Mutating a nanobody against an alphaproteobacterial response regulator

The site considered here, on a response regulator from Alphaproteobacteria, poses a problem of mixed chemistry. Acidic side chains and exposed backbone lie beside nonpolar leucine, proline and valine, so a binder has to cover greasy surface while compensating polar groups for the water it displaces.

Target sequence: MARELEIAVIDDDESFRVALVESLQSLGYQAVGFSSAEEYIESPQSRLFDCLVSDIHMPGVTGWDLITHMAGEGEGVPIILITGRSDRSFEAKANAAGAVSLLRKPFEINELVRHIETAVQE

Starting nanobody: EVQLVESGGGLVQPGGSLTLSCAASGSSVSDLTMAWYRQAPGKKRELVAGINRSGRYYYMDSVKGRFTISRDNAKNSVYLQMNSLRAEDTAVYYCTAELPGPGRTRPKVYWGQGTLVTVSS

The predicted pose of the binder on its target:
């Protein structure tokens, strides 16, 4: 059964963002791309997504800042962080900040899907 | 083009109840993420409650347990049941809808004209 989960993809790299959104859409997700965390935060739907997939390293508001912004008011949206850097401390930092998981680029789409499905069941 | 018409606003005493309705046209409510915003005079507009296309609900902390959003596909409408109303709930309430765009385009967001809720003795 294809679930119509609403997934926000937040990444300033247009090529990666578009490819990821299209891959998720081909698998039956309702994926929406945002070019910045600011654009996402200003969306009227920002708290209505089932899951966020956000790059850490973005100009302005980072993925770390986004987690802080989303904390607090209302029901939380699970956040999966993604990064192109290999730093062992990032997994511990992501968990401490409240992200549900961290994925390193490049990753297989099925790996992301498993993280999404786990995150929305919690 | 999606159009949204709110109704059900009015004057109610503290502790009372109201049901707001939002009738949609131009698209099925099952294809839309639907939400209610409110704006009191001199204050910023705030997201009150929402329901996305997958059935996920959102409620702001101050309304949890008092307000319930629901969707009726047969009537193509969304409702906000407001119980245990307080003076601070006084505001103009707006229905919103978001229609997803094709892959590279941003979703379109539609707003109704608003319905006034006044909670006063």

All structures and binding effects described here are computational estimates and would have to be confirmed by experiment. Residues are numbered sequentially along each chain, without an antibody numbering scheme.

In the starting model, the nanobody's CDR2 loop meets target E6, L48 and D50, its framework leans on target P44 and R47, and CDR3 reaches toward target V32 and E39. Each round mutates the template, meaning the best design so far, and is judged against it.

1. Y58F/Y59N/R106K is predicted to bind far worse than the starting design. In the template, binder Y58 lies against target R47, L48 and G74, binder Y59 grazes target G74 and E75, and binder R106 forms a salt bridge with target E39. The mutations remove a hydroxyl, replace a ring with a small amide and exchange one cation for another. The variant cannot be placed reliably on the target, and the loss cannot be assigned to any one change.

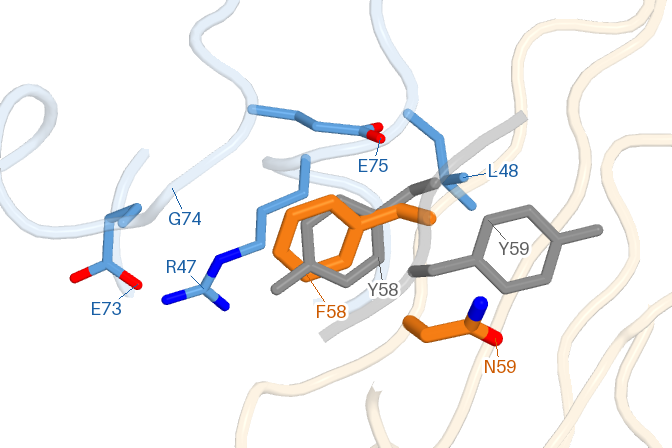
Y58F and Y59N beside target R47, L48, E73, G74 and E75, with old side chains in gray, new ones in orange and target residues in blue. Here and below, any dashes link polar atoms that lie close in one sampled model; the description keeps to bonds found in a majority of the models.

2. With N52W/R56S/P100G, predicted affinity decreases sharply. Binder N52 normally hydrogen-bonds to target D50 and the L48 backbone, while binder R56 bonds to the backbone of target F49 and G76. Binder P100 only brushes target Q30. No dependable complex emerges for the variant. Tryptophan may be too large for the asparagine's niche and serine too short to replace arginine, but these effects are not separated.

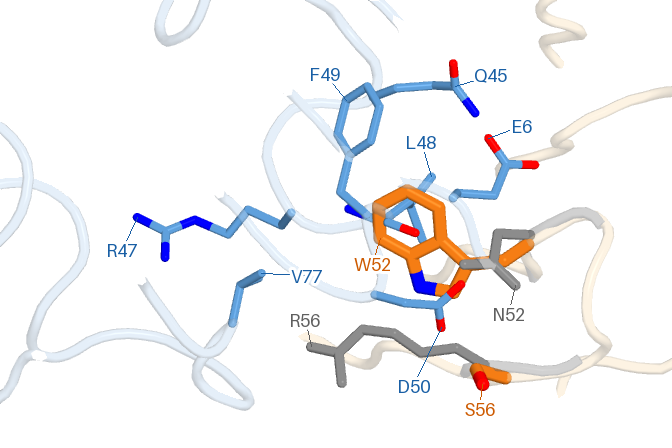
N52W and R56S, laid onto the earlier design's pose, near target E6, L48, F49 and D50.

3. P100L ranks better and becomes the template. Where proline hardly reached target Q30, leucine rests against both Q30 and V32 on a target strand. Its longer, branched side chain probably covers nonpolar surface that proline left open. Binder T96 also gains a hydrogen bond to target Q45, suggesting some adjustment around CDR3.

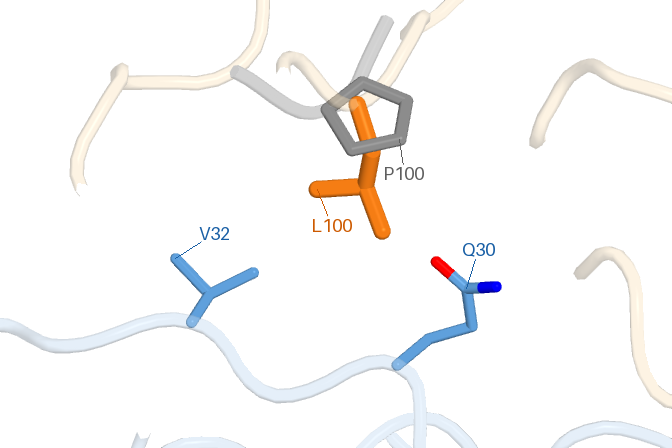
P100L with target Q30 and V32.

4. V109E lowers predicted affinity and is set aside. Glutamate lies against target P44 just as valine did, while elsewhere binder Y58 loses contact with target G74. One possible cost is the added negative charge in a CDR3 that already carries E98, although the contacts do not establish this.

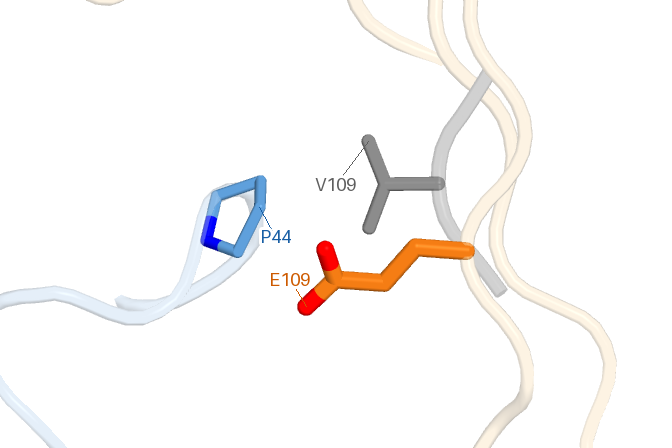
V109E beside target P44.

5. Predicted affinity is lower for Y59S. The tyrosine's faint contact with target G74 and E75 gives way to a serine with no lasting partner. Binder R56 picks up target V77, but binder W111 parts from target P44. Such scattered changes suggest that the ring helps set the nanobody's shape or orientation despite touching little of the target itself.

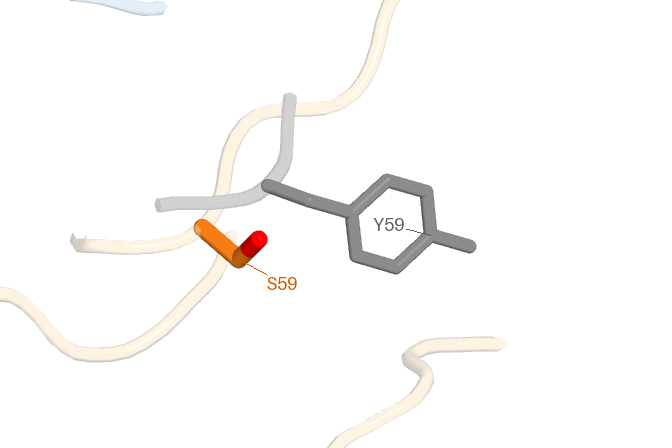
Y59S, with no target residue near enough to be drawn.

6. G50A ranks far worse. Binder G50 is only in marginal contact with target L48, yet adding a methyl group leaves no credible bound arrangement. The absence of a side chain may be what matters, either because it leaves room for the target's leucine or because the backbone at the start of CDR2 needs glycine's freedom.

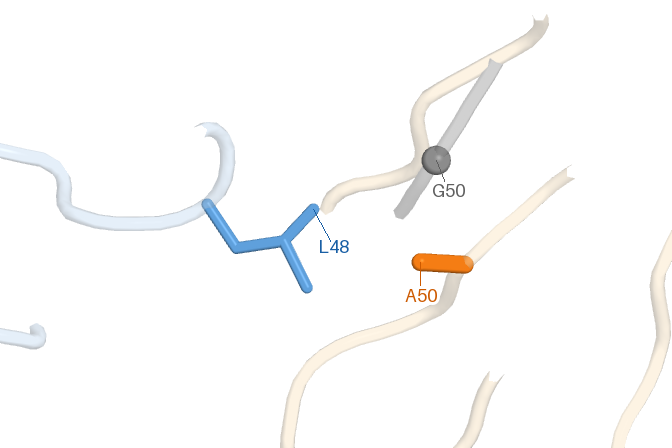
G50A next to target L48.

7. R53S leaves predicted affinity about the same, and the template keeps arginine. The salt bridge to target E6 disappears, but serine hydrogen-bonds to target E6 and Q30, and the bond from the binder's backbone to E6 survives. A small polar residue thus seems able to stand in for the ion pair, perhaps because a salt bridge near solvent brings little net gain.

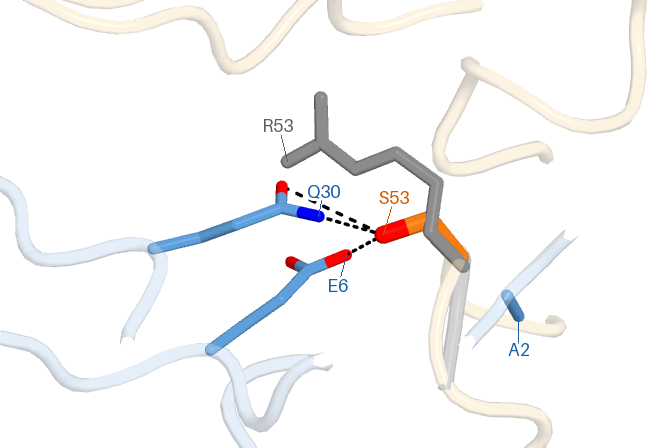
R53S with target A2, E6 and Q30.

8. R56G is predicted to bind much worse. In the template, the arginine lies along target D50 and donates a hydrogen bond to the backbone of target G76. Glycine has no side chain to do either, and the variant's position on the target is uncertain. This single mutation shows the importance of binder R56, plausibly for its reach and its positive charge beside an acidic loop.

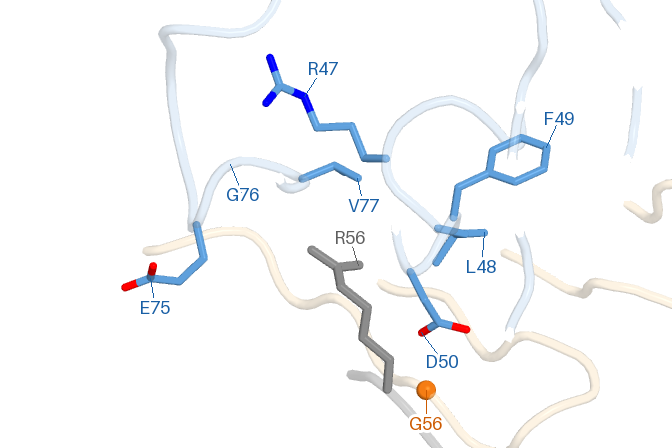
R56G amid target R47, L48, F49, D50, E75, G76 and V77.

9. I51Y ranks about level with the template and is not carried forward. Isoleucine and tyrosine alike only skim target L48. That so different a side chain changes so little suggests that it points away from the interface, even though it follows the sensitive G50 in the binder's sequence.

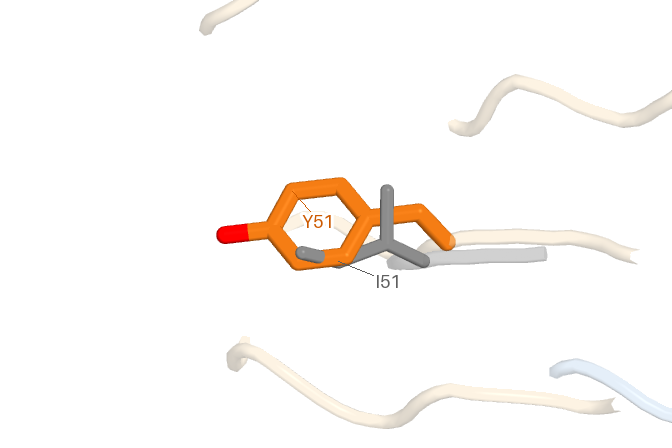
I51Y, with no target residue within drawing distance.

10. Predicted affinity decreases with G101P/P107E/V109E. Binder position 101 has no steady partner before or after, and position 109 stays against target P44. The new E107 keeps proline's contact with target V32 but brings a carboxylate close to target E6. Binder L100 also loses target Q30, while binder E98 gains target P44. Repulsion between like charges is a reasonable suspect, though V109E alone already ranks worse on this template.

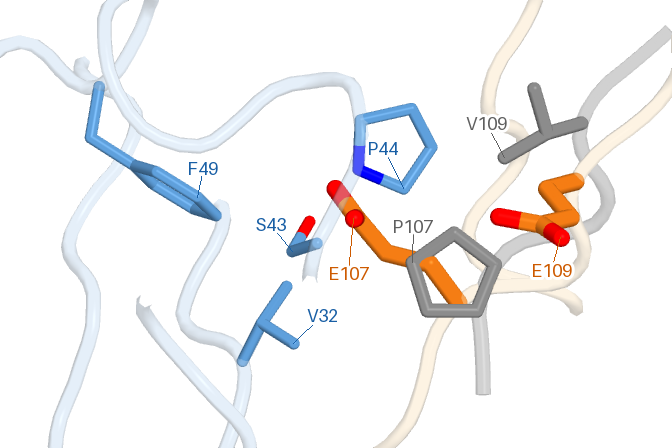
P107E and V109E with target V32, S43, P44 and F49.

11. For I51M/N52H/Y58F, predicted affinity is far lower. The variant has no well-defined docking, so only the old contacts offer clues. Binder position 51, which scarcely meets target L48, has already tolerated tyrosine. Suspicion therefore falls more on histidine, which may not reproduce the bonds from binder N52 to target D50 and the L48 backbone, or on the loss of the hydroxyl from binder Y58, whose side chain lies against target R47, L48 and G74. Neither mutation is tested alone.

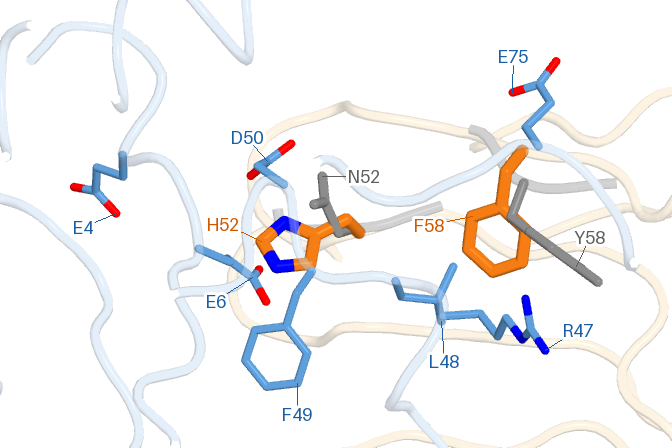
N52H and Y58F, superimposed on the earlier design's pose, near target E6, R47, L48 and D50.

12. R53I/Y59L/G103E ranks worse. Binder I53 keeps the backbone hydrogen bond to target E6 but offers only nonpolar contact in place of the salt bridge, without the polar bonds that serine supplied. Binder L59 loses the light touch on target G74 and E75, and binder E103 no longer makes glycine's backbone bond to target Q25. Any of these may contribute, and relief of the like-charge approach between binder D61 and target E73 evidently does not compensate.

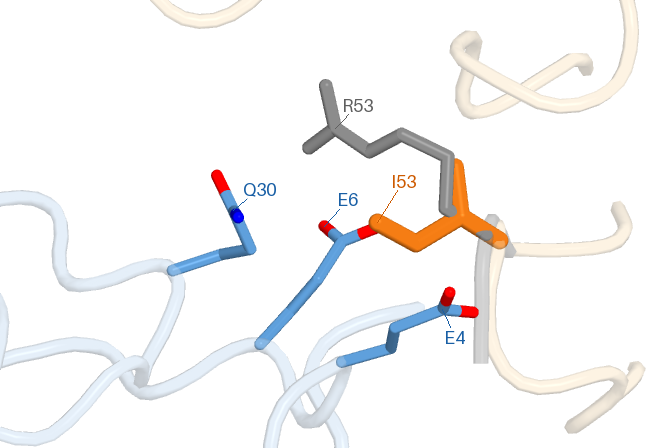
R53I with target E4, E6 and Q30.

13. R56S/Y58D/Y59R causes a large decrease in predicted affinity. It removes the arginine that reaches target D50 and G76, the ring that covers target R47, L48 and G74, and the neighbouring tyrosine, and no trustworthy complex results. The outcome agrees with the single mutations at binder positions 56 and 59. Aspartate at 58 may add a further penalty by placing a negative charge near leucine and acidic loops.

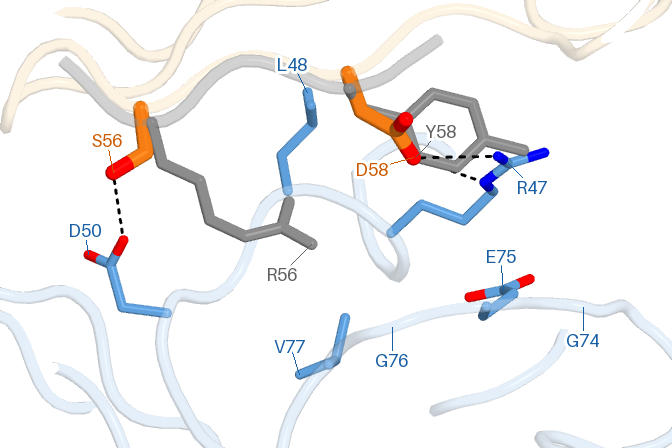
R56S and Y58D near target R47, L48, D50, G74 and G76.

14. E98F/R106K/P107A is predicted to bind far better, and all three mutations join P100L in the template. Binder E98 touched only target Q45, whereas phenylalanine spreads across target P44, Q45 and L48. Binder K106 preserves the salt bridge to target E39 and adds a hydrogen bond to the backbone of target G33. Binder A107 loosens proline's contact with target V32 and just reaches Q45. Elsewhere, binder L47 gains contact with target L48, and binder T96 gives up its bond to target Q45. Replacing a carboxylate with a ring over nonpolar surface is an attractive explanation, but the gain belongs to the combination.

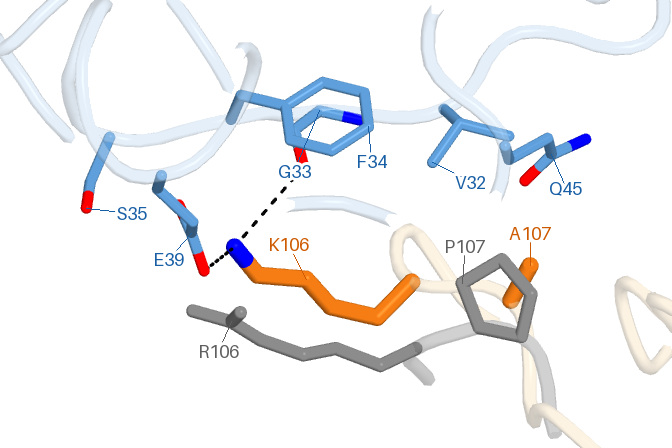
R106K and P107A with target V32, G33, F34, S35, E39 and Q45.

15. A35I ranks far worse than the new template. This CDR1 alanine lies at the edge of contact with target L48, and isoleucine presses on both P44 and L48. However, binder Y37 loses its hydrogen bond to the target P44 backbone, and binder L47 separates from target R47 and L48. New contacts from binder R56 to target L48 and the F49 backbone do not make up for this. The larger side chain probably acts as a wedge, gaining contact locally while lifting the framework away.

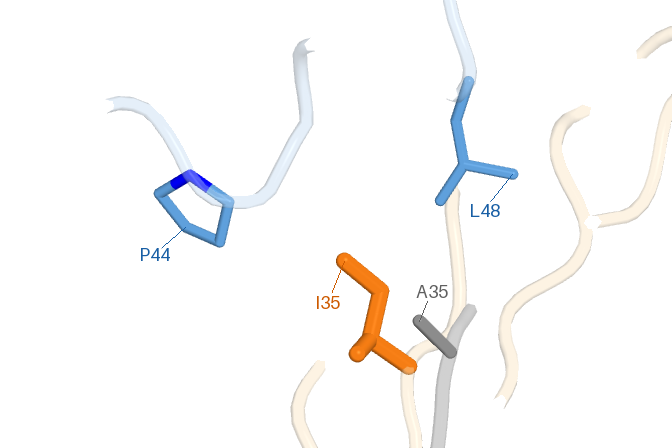
A35I with target P44 and L48.

16. F98Y decreases predicted affinity. Tyrosine keeps the contact with target Q45 but loses those with P44 and L48. Binder L47 also slips off target L48, and binder K106 loses its bond to the target G33 backbone. The added hydroxyl presumably needs space or a polar partner that this patch does not provide, which supports a role for the purely nonpolar ring.

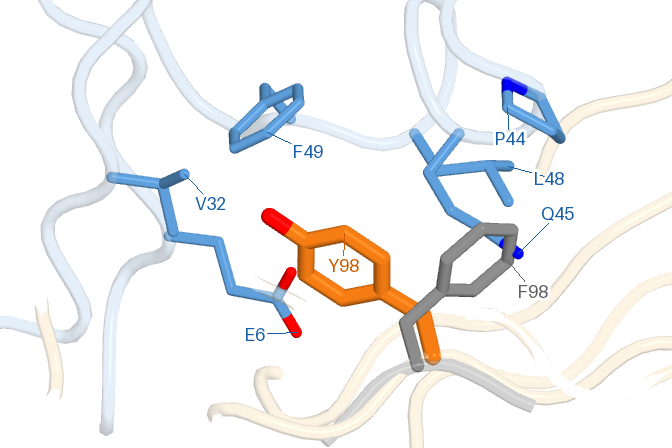
F98Y among target E6, V32, P44, Q45, L48 and F49.

17. V109E, applied to the current template, increases predicted affinity and is kept. Both valine and glutamate rest on target P44, so the contacts do not explain the reversal from round 4. The template has since acquired E98F/R106K/P107A, and removing the charge at binder position 98 may make a carboxylate at 109 easier to accommodate. Whatever the cause, a mutation's effect can depend on the sequence around it.

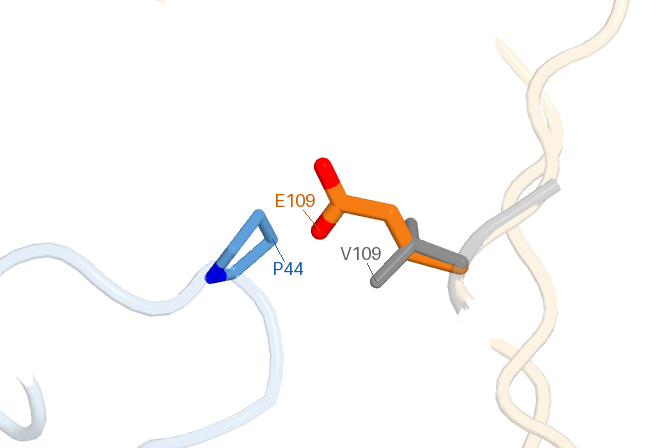
V109E and target P44.

18. With R104E, predicted affinity is essentially unchanged, and the template stays as it is. Binder position 104 hydrogen-bonds to target Q25 through its backbone in both versions, which probably explains why it tolerates a reversal of charge. The salt bridge between binder K64 and target E75 is lost without an evident net cost.

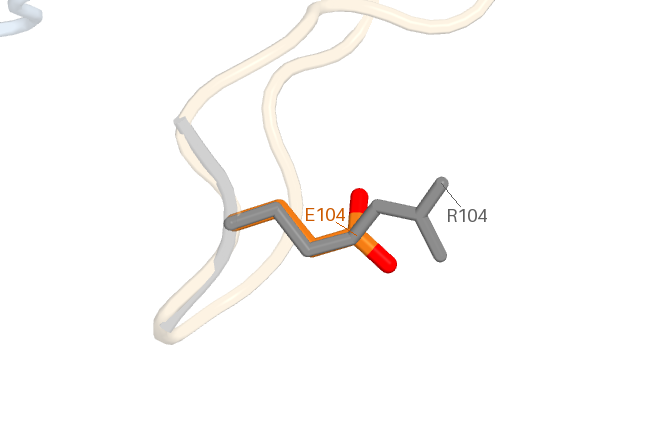
R104E, with no target residue close enough to appear.

The best design is the template from round 17, carrying E98F/P100L/R106K/P107A/V109E, all in CDR3. It is predicted to bind far better than the starting nanobody, and its interface is modelled with confidence.

Final sequence: EVQLVESGGGLVQPGGSLTLSCAASGSSVSDLTMAWYRQAPGKKRELVAGINRSGRYYYMDSVKGRFTISRDNAKNSVYLQMNSLRAEDTAVYYCTAFLLGPGRTKAKEYWGQGTLVTVSS

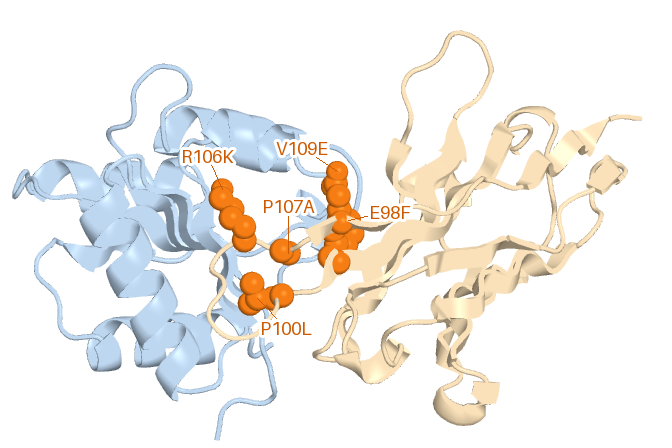
The whole final complex, with the target in pale blue, the binder in pale orange and the side chains that differ from the start as orange spheres.

The predictions favor a binder that meets the target's acidic surface with a polar CDR2. Binder N52 and S54 hydrogen-bond to target D50, binder T33 from CDR1 and R53 engage target E6, and the long binder R56 reaches the target's backbone. Serine serves about as well as arginine at position 53. Tyrosines are best retained at binder positions 58 and 59, although the evidence for Y58, like that for N52, comes only from combined mutations.

Over target P44 and L48, the models favor nonpolar cover that fits closely: phenylalanine at binder position 98, supported by framework Y37, L47 and W111, with small residues at 35 and 50. Leucine at binder position 100 suits target Q30 and V32. Binder K106, favored together with F98 and A107, links target E39 and G33, and glutamate at binder position 109 helps only in that background. The predictions argue against added bulk at binder positions 35 and 50, shortening R56, a hydroxyl on the ring at 98 and, less certainly, an acid at 107 near target E6.